Substitutions in an antibody Fv against histidine-containing protein, transferase.6A

The target, histidine-containing protein, transferase.6A, has the sequence: MIEFKVCIKSTDDANKFVQKNSRFKDYDGDYIFGRYVIDFCSILGVLSVGIGKPCRVIYHCDNIELCNKYKEAIKEWIVEE

The starting Fv, numbered sequentially along each chain, is: VH: EVQLVESGGGLVQPGGSLRLSCAASGFTEPPPLSSWVRQAPGKGLEWVATILRVGGITYYLDSVKGRFTISRDSSKNTLYLQMNSLRAEDTAVYYCAPDGPSGFFYWGQGTLVTVSS VL: DIQMTQSPSSLSASVGDRVTITCKASQNIRRFLAWYQQKPGKAPKTLIYLSSTLHTGVPSRFSGSGSGTDFTLTISSLQPEDFATYFCLQARDVPFTFGQGTKVEIK

Predicted starting complex, target first:
């Protein structure tokens, strides 16, 4: 599995983020803020908890190639810590 | 302690309007969303509408779209449901649930709406 | 829309019995399922969320399991106060949908 901190700054970015995540749904993905665990494919979930603040995204995949493709797909939202 | 008080229910004729209110207190953090859930007499639970805290984005059950409007007054910590063009099938107890996307954790005691001629 | 089907619609059991209620989703909802208890004339009360996580203050005789489409609520030793109707909820996506309910009657 692979994990990132991400920050989704707008409704348009949230839609794009969820749309990209939908291409990776062969494995489960979680979008996490505090106690809230959301399906990374849920636009309502992402919009409700994740706009304008750092959140965690976890992609539960053991395939290194697919994990690297996922990282590349979402890299514009990854924040450095 | 979280406290939720619904009001505004009553008897109304088909085609009429009602506005429900839900006054909330006792949350340590603002809930990320707030919803209305209804229950027809002797029936199960049905989600009606949700409003997100951020951006005010709304979602509705298909059968109420265009007739119901969910809104929030953050200065009063109050959730509203404006119900227009009411139908007999809208008869239910309406609960407010200012909760998160993982489920409805807090529920008010409900307010009864009866739509009858 | 994701339909939730509960089984059974009702059951009768004695104090001390193990009670099992099932909920089936029409689509994969992963673990995004919650269980509620409702007594007559009262608001629903949260028992379980994320399929198996007990909500604060819920007795440990309640447990939940399942992922994907098939979910189970278990009451390990039924108590007199457990007489109620139980509902499942899929919380993966809008529209949020409930099962039709299971009424538990105590003999």
């Amino acid at each position: 599995m692979i994990e990132f901190k991400v920050c989704i700054k707008s409704t348009d970015d949230a839609n794009k983020f969820v749309q990209k995540n939908s291409r990776f749904k062969d494995y489960d993905g979680d979008y996490i803020f505090g106690r809230y665990v959301i399906d990374f494919c849920s636009i309502l979930g992402v919009l409700s908890v994740g706009i304008g603040k750092p959140c965690r995204v976890i992609y539960h995949c053991d395939n290194i190639e697919l994990c690297n493709k996922y990282k590349e797909a979402i890299k514009e939202w990854i924040v450095e810590e | 302690e979280v406290q939720l008080v619904e009001s505004g229910g009553g008897l109304v004729q088909p085609g009429g309007s009602l506005r429900l209110s839900c006054a909330a207190s006792g949350f340590t953090e603002p809930p990320p969303l707030s919803s209305w859930v209804r229950q027809a007499p002797g029936k199960g639970l049905e989600w009606v509408a949700t409003i997100l805290r951020v951006g005010g984005i709304t979602y509705y059950l298909d059968s109420v779209k265009g007739r119901f409007t969910i809104s929030r007054d953050s200065s009063k910590n109050t959730l509203y449901l404006q119900m227009n063009s009411l139908r007999a099938e809208d008869t239910a107890v309406y609960y407010c649930a200012p909760d998160g996307p993982s489920g409805f954790f807090y529920w008010g005691q409900g307010t009864l709406v009866t739509v009858s001629s | 829309d994701i339909q939730m089907t509960q089984s059974p619609s009702s059951l009768s059991a004695s104090v001390g019995d193990r009670v099992t209620i099932t909920c089936k989703a029409s689509q994969n909802i992963r673990r995004f399922l919650a269980w509620y208890q409702q007594k007559p004339g009262k608001a629903p009360k949260t028992l379980i969320y994320l399929s198996s996580t007990l909500h604060t203050g819920v007795p440990s005789r309640f447990s939940g399991s399942g992922s994907g489409t098939d979910f189970t609520l278990t009451i390990s030793s039924l108590q007199p106060e457990d007489f109620a109707t139980y509902f499942c909820l899929q919380a993966r996506d809008v529209p949020f949908t409930f099962g039709q309910g299971t009424k538990v009657e105590i003999k």

All structures and changes in binding described here are predictions, not measurements.

Heavy-chain L52I+R53K, in CDR-H2, leaves predicted binding essentially unchanged. Isoleucine keeps the leucine's contacts with target L47 and S48 and also reaches L44. R53 sits close to target K53, a like-charge pairing, whereas the lysine makes no steady contact. Both changes look sensible, but together they bring no clear gain, and the starting design remains the reference.

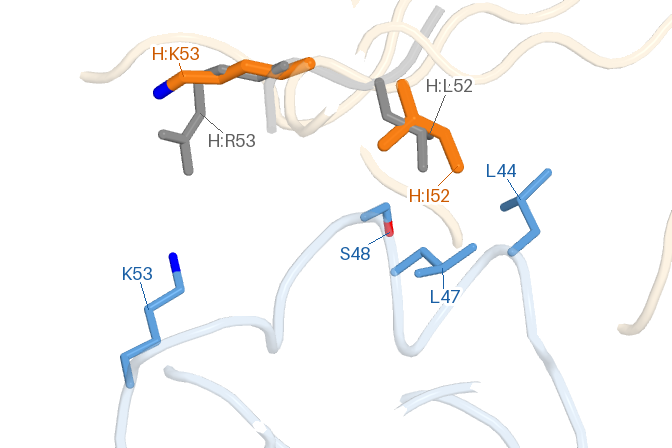
Heavy-chain L52I+R53K, with old side chains in gray, new ones in orange, and target L44, L47, S48 and K53 in blue. These views use one predicted model apiece and draw its polar contacts as dashes; the description keeps to bonds found in a majority of the models.

With light-chain R30T+F96Y, predicted affinity falls sharply. R30, in CDR-L1, forms salt bridges with target D28, D30 and D39 and hydrogen-bonds to the backbone of G29. Threonine, short and neutral, only rests against D28. In CDR-L3, Y96 meets target L44 as the phenylalanine did, so the lost charge pairing is the likelier cause, though the added hydroxyl may contribute.

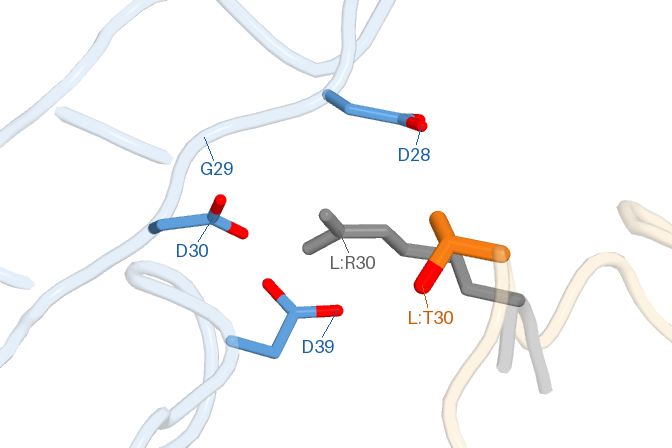
Light-chain R30T beside target D28, G29, D30 and D39.

Light-chain S51A, in CDR-L2, ranks about level with the reference and is not kept. Neither side chain holds a contact with the target. Elsewhere, heavy-chain D99 gains a salt bridge to target R35, while heavy-chain I57 and light-chain R92 lose some packing, to no net effect.

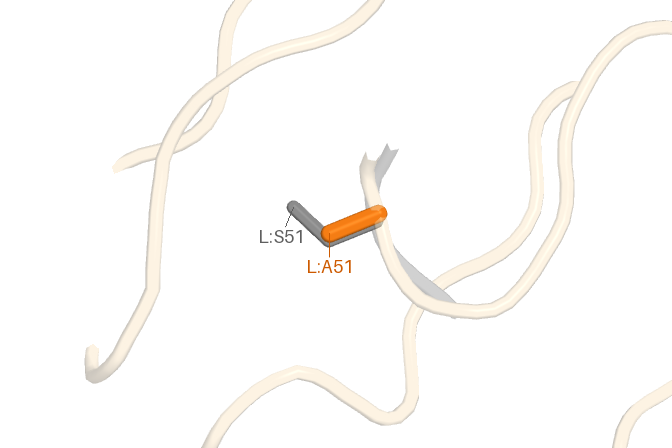
Light-chain S51A, with no target residue near enough to draw.

Heavy-chain S102N, in CDR-H3, improves predicted binding and becomes the reference. Like serine, asparagine hydrogen-bonds to the backbone of target V37, on a strand. Nearby, heavy-chain D99 now pairs with target R35 and hydrogen-bonds to Y36. The longer amide may seat the loop better against this strand. The R35 bridge alone is a weak explanation, since it also appeared with light-chain S51A, without benefit.

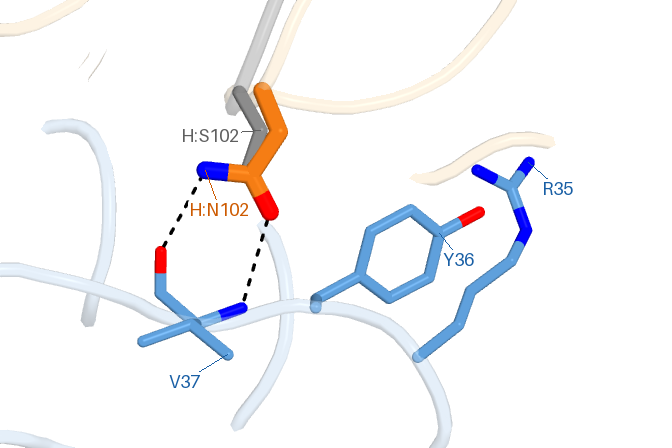
Heavy-chain S102N beside target R35, Y36 and V37.

Heavy-chain P32N with light-chain Y49L+L50K ranks worse. The CDR-H1 proline lies against target Y36, S48 and V49, whereas asparagine leaves Y36 and only grazes the others. In CDR-L2, K50 keeps the contact with target V37 and adds a hydrogen bond to the backbone of R35, but brings positive charge near that arginine. Framework position 49 has no steady contact either way. Poorer nonpolar packing is a plausible cause, as heavy-chain I57 and P101 also lose their hold on target L47 and V49, respectively.

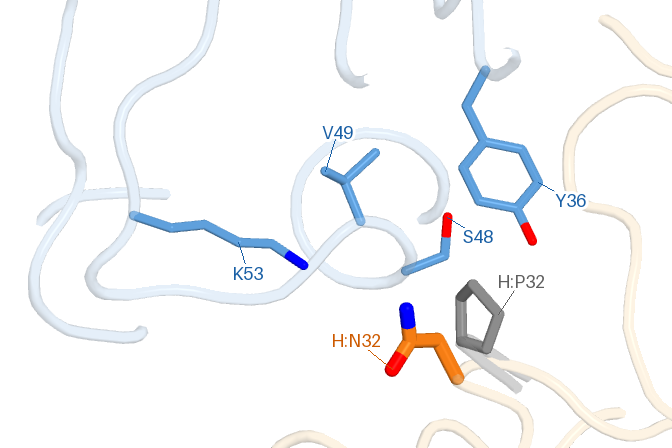
Heavy-chain P32N beside target Y36, S48, V49 and K53.

For heavy-chain N102F with light-chain F96V, predicted binding is greatly reduced. F102 leans on target Y36 but gives up the hydrogen bond to V37, and heavy-chain D99 loses its links to R35 and Y36. The smaller V96 no longer reaches target L44. Either the polar anchor or the hydrophobic contact could account for the drop.

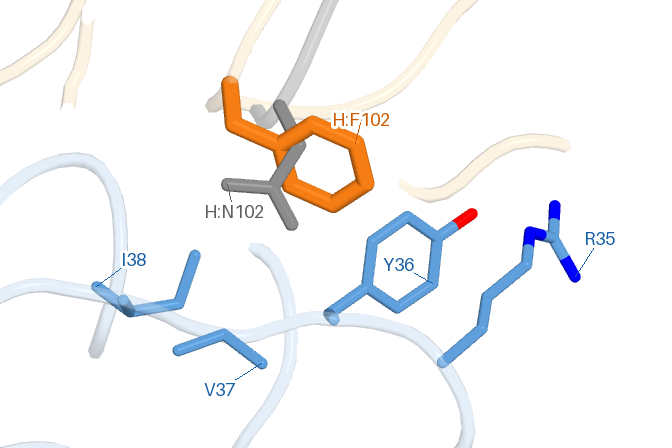
Heavy-chain N102F beside target R35, Y36, V37 and I38.

Light-chain A91V+R92Y, in CDR-L3, raises predicted affinity, and both substitutions join the reference. Y92 lies against target D39, replacing the arginine's salt bridge. Light-chain R30 already pairs with that aspartate, so a broad ring may be more useful here than another positive charge. V91, like the alanine, has no steady target contact, and any effect is probably indirect. Heavy-chain L52 also gains contact with target L44, while heavy-chain D99 loses its hydrogen bond to Y36.

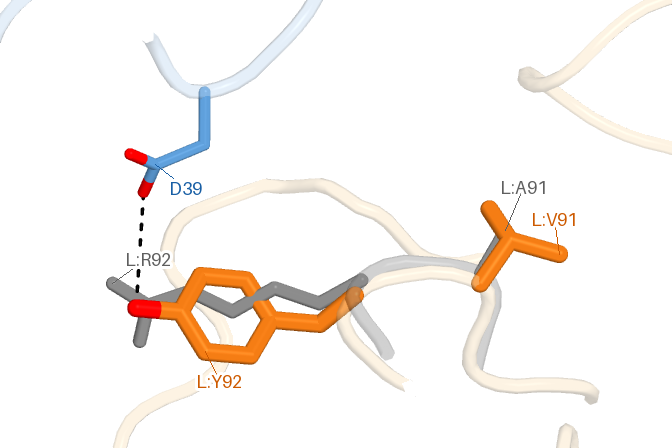
Light-chain A91V+R92Y beside target D39.

Heavy-chain D99G with light-chain R31F+H55W ranks better, and this variant becomes the reference. In CDR-L1, R31 only brushes target D30 and V37 by this stage, whereas F31 packs against V37. W55, in CDR-L2, just reaches target R35, and G99, in CDR-H3, surrenders the salt bridge to it. Heavy-chain V54 picks up target G50 as heavy-chain P32 slips off V49. Covering the nonpolar valine with F31 is an attractive explanation, but the substitutions cannot be credited separately.

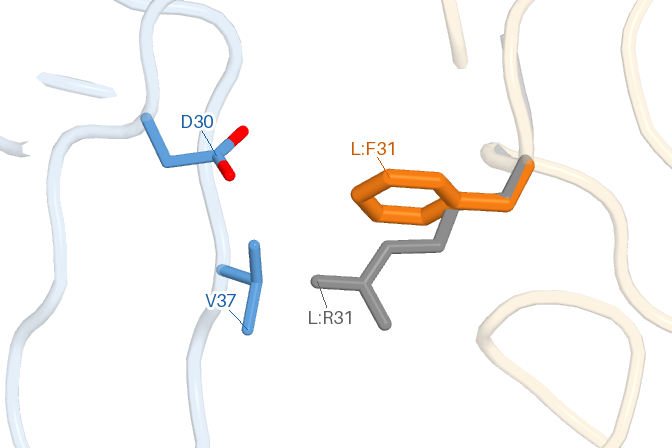
Light-chain R31F beside target D30 and V37.

Predicted binding is about the same with heavy-chain F105D and light-chain V91T+F96W, so the reference stands. In CDR-H3, D105 replaces a glancing contact with target Y36 by a salt bridge to R35. W96 has only a marginal contact with target L44, and T91 has no steady partner. A gain and a loss may cancel, or pairing with R35 may simply be worth little.

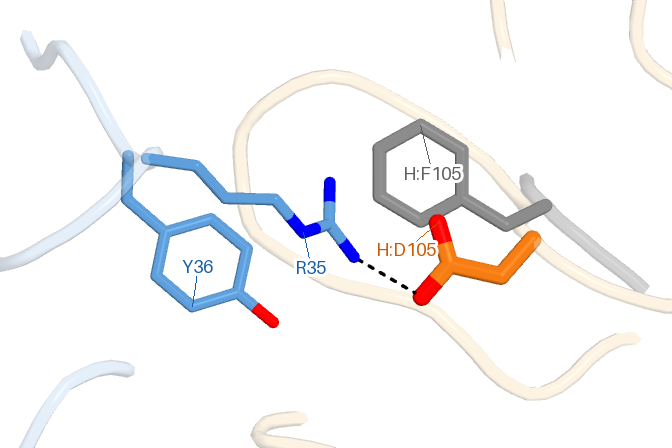
Heavy-chain F105D beside target R35 and Y36.

Heavy-chain Y59F with light-chain L50F ranks much worse. F59, in CDR-H2, still meets target L44, and F50 still meets V37, but light-chain F31 loses its contact with that valine. The bulkier ring at 50 may crowd F31 out, and the missing hydroxyl at 59 could also matter. The contacts do not fully explain so large a drop.

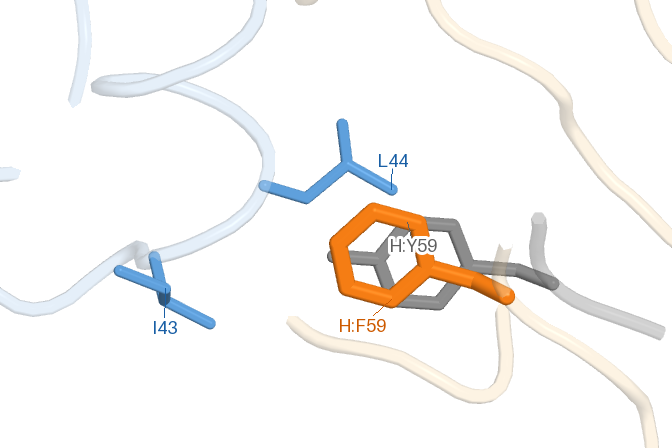
Heavy-chain Y59F beside target I43 and L44.

Light-chain W55Y+V91A+Y92R reduces predicted binding. It restores the starting residues at 91 and 92, exchanging the tyrosine's packing on target D39 for the old salt bridge, while Y55 loses the tryptophan's faint contact with target R35. This supports the earlier preference for V91 with Y92, although the change at 55 may share the blame.

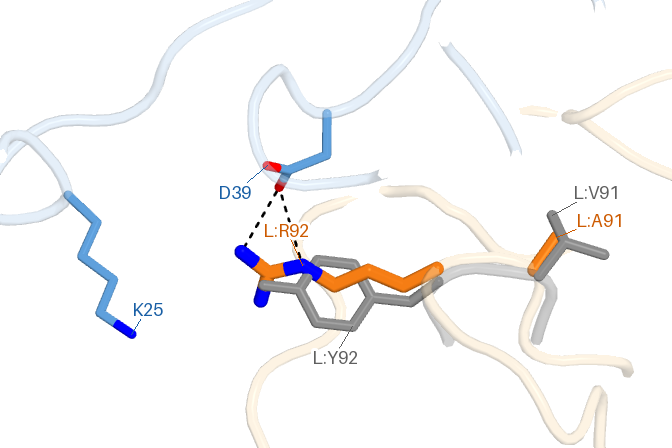
Light-chain V91A+Y92R beside target K25 and D39.

With heavy-chain P32S and light-chain R30N, predicted affinity falls steeply. The complex can no longer be modelled with confidence, so the new contacts are unknown. The substitutions remove the proline that lies on target Y36 and S48 and the arginine that engages D28, D30 and D39. Asparagine, like threonine earlier, cannot supply that positive charge.

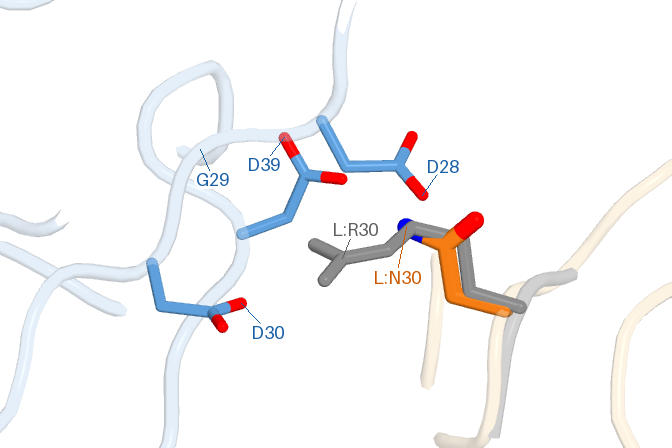
Light-chain R30N, laid onto the earlier design's pose, beside target D28, G29, D30 and D39.

Light-chain F32Y+Y92N ranks below the reference. F32, in CDR-L1, spans target V37, I38 and D39. The tyrosine gains a hydrogen bond to the backbone of D39 but leaves V37. N92 no longer holds D39, and heavy-chain I57 comes off target L47. The new hydrogen bond apparently does not repay the lost packing.

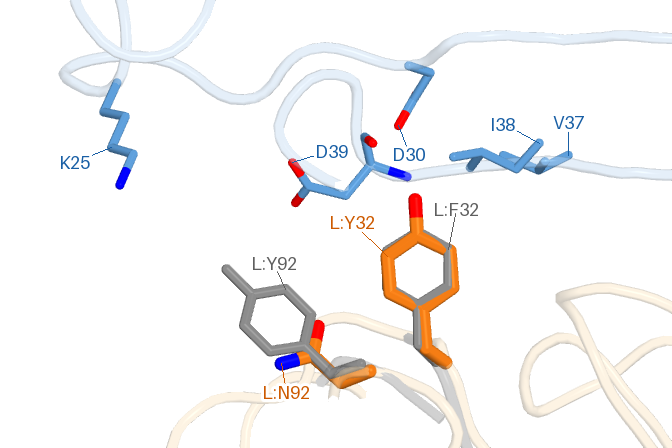
Light-chain F32Y+Y92N beside target K25, D30, V37, I38 and D39.

Heavy-chain R53K with light-chain S51A leaves predicted binding unchanged and is not carried forward. The lysine again removes the close approach to target K53, and A51 again finds no partner. That like-charge pairing seems to cost little, perhaps because these long side chains can move apart.

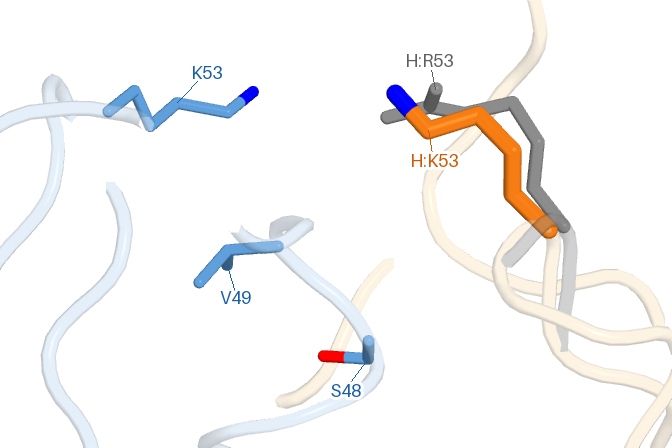
Heavy-chain R53K beside target S48, V49 and K53.

Heavy-chain L52W+G100I causes a large fall in predicted affinity. W52 hydrogen-bonds to target S48 and the backbone of L44 but abandons L47. In CDR-H3, I100 presses on target Y36, which glycine scarcely reached. Meanwhile, light-chain F96 loses target L44 and heavy-chain V54 loses G50. The added bulk probably disturbs the fit around the target helix, or the loop may need glycine's flexibility.

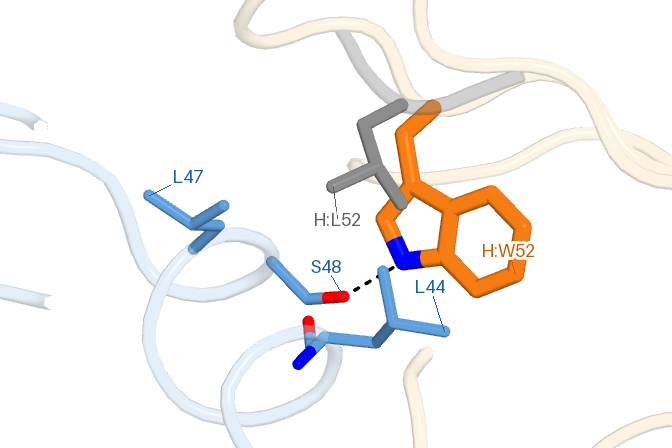
Heavy-chain L52W beside target L44, L47 and S48.

Heavy-chain P101R with light-chain F32W ranks far worse. No reliable pose emerges, so only the old contacts offer guidance. P101, in CDR-H3, nestles against target Y36, I38 and V49, a largely nonpolar site that looks ill suited to a long, charged arginine. Tryptophan may also be too large for the place F32 occupies along target V37 to D39.

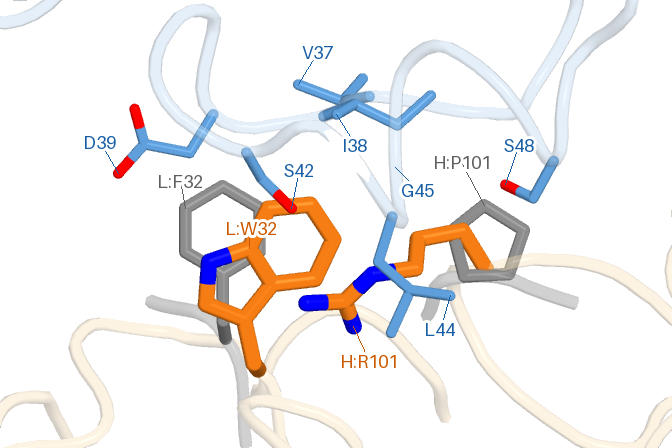
Heavy-chain P101R and light-chain F32W beside target V37, I38, D39, S42, L44, G45 and S48.

Predicted binding is strongly reduced by heavy-chain P32I with light-chain F96D. I32 keeps the proline's contacts with target Y36 and S48 and adds V49. D96 loses target L44 and puts a charge where a hydrophobic ring sat. That is the more obvious liability, though isoleucine also lacks proline's restraint on the backbone.

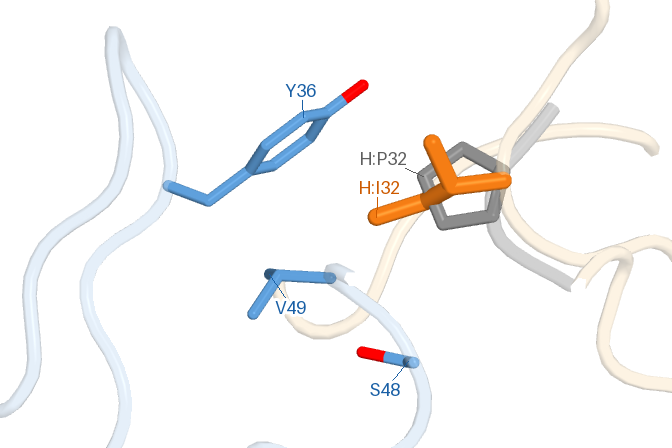
Heavy-chain P32I beside target Y36, S48 and V49.

The best design carries heavy-chain D99G+S102N and light-chain R31F+H55W+A91V+R92Y. It ranks far better than the start, and its interface is predicted with confidence. Its sequence is: VH: EVQLVESGGGLVQPGGSLRLSCAASGFTEPPPLSSWVRQAPGKGLEWVATILRVGGITYYLDSVKGRFTISRDSSKNTLYLQMNSLRAEDTAVYYCAPGGPNGFFYWGQGTLVTVSS VL: DIQMTQSPSSLSASVGDRVTITCKASQNIRFFLAWYQQKPGKAPKTLIYLSSTLWTGVPSRFSGSGSGTDFTLTISSLQPEDFATYFCLQVYDVPFTFGQGTKVEIK

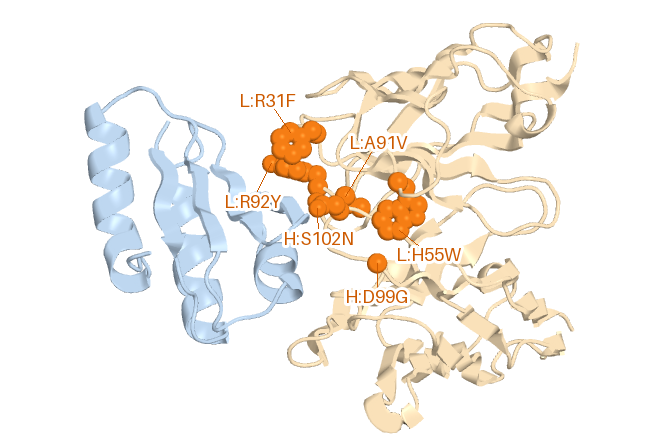
The final complex, with the target in pale blue, the binder in pale orange, and side chains that differ from the start as orange spheres.

The predictions favor a binder that combines a positive anchor with close nonpolar packing. The target's acidic cluster of D28, D30 and D39 is served by light-chain R30, and both variants that neutralize it fare far worse. Along the strand from Y36 to D39, the preferred arrangement has aromatic residues at light-chain 31, 32 and 92, leucine at light-chain 50 and proline at heavy-chain 101. Asparagine at heavy-chain 102 hydrogen-bonds to the strand's backbone, and it is the only gain traced to a single substitution.

On the helix, target L44, L47 and S48 are best met by a medium-sized aliphatic residue at heavy-chain 52, supported by heavy-chain I57 and Y59 and the ring of light-chain F96. Heavy-chain P32 spans helix and strand, and every variant replacing it ranks worse, though always alongside other changes.

With the same caution about combined substitutions, the predictions argue against small or charged residues at light-chain 96, charge at heavy-chain 101, extra bulk at heavy-chain 52 and 100 or light-chain 50, and trading packing for a hydrogen bond. They show little reward for a salt bridge to target R35 or for easing the like-charge contact with target K53.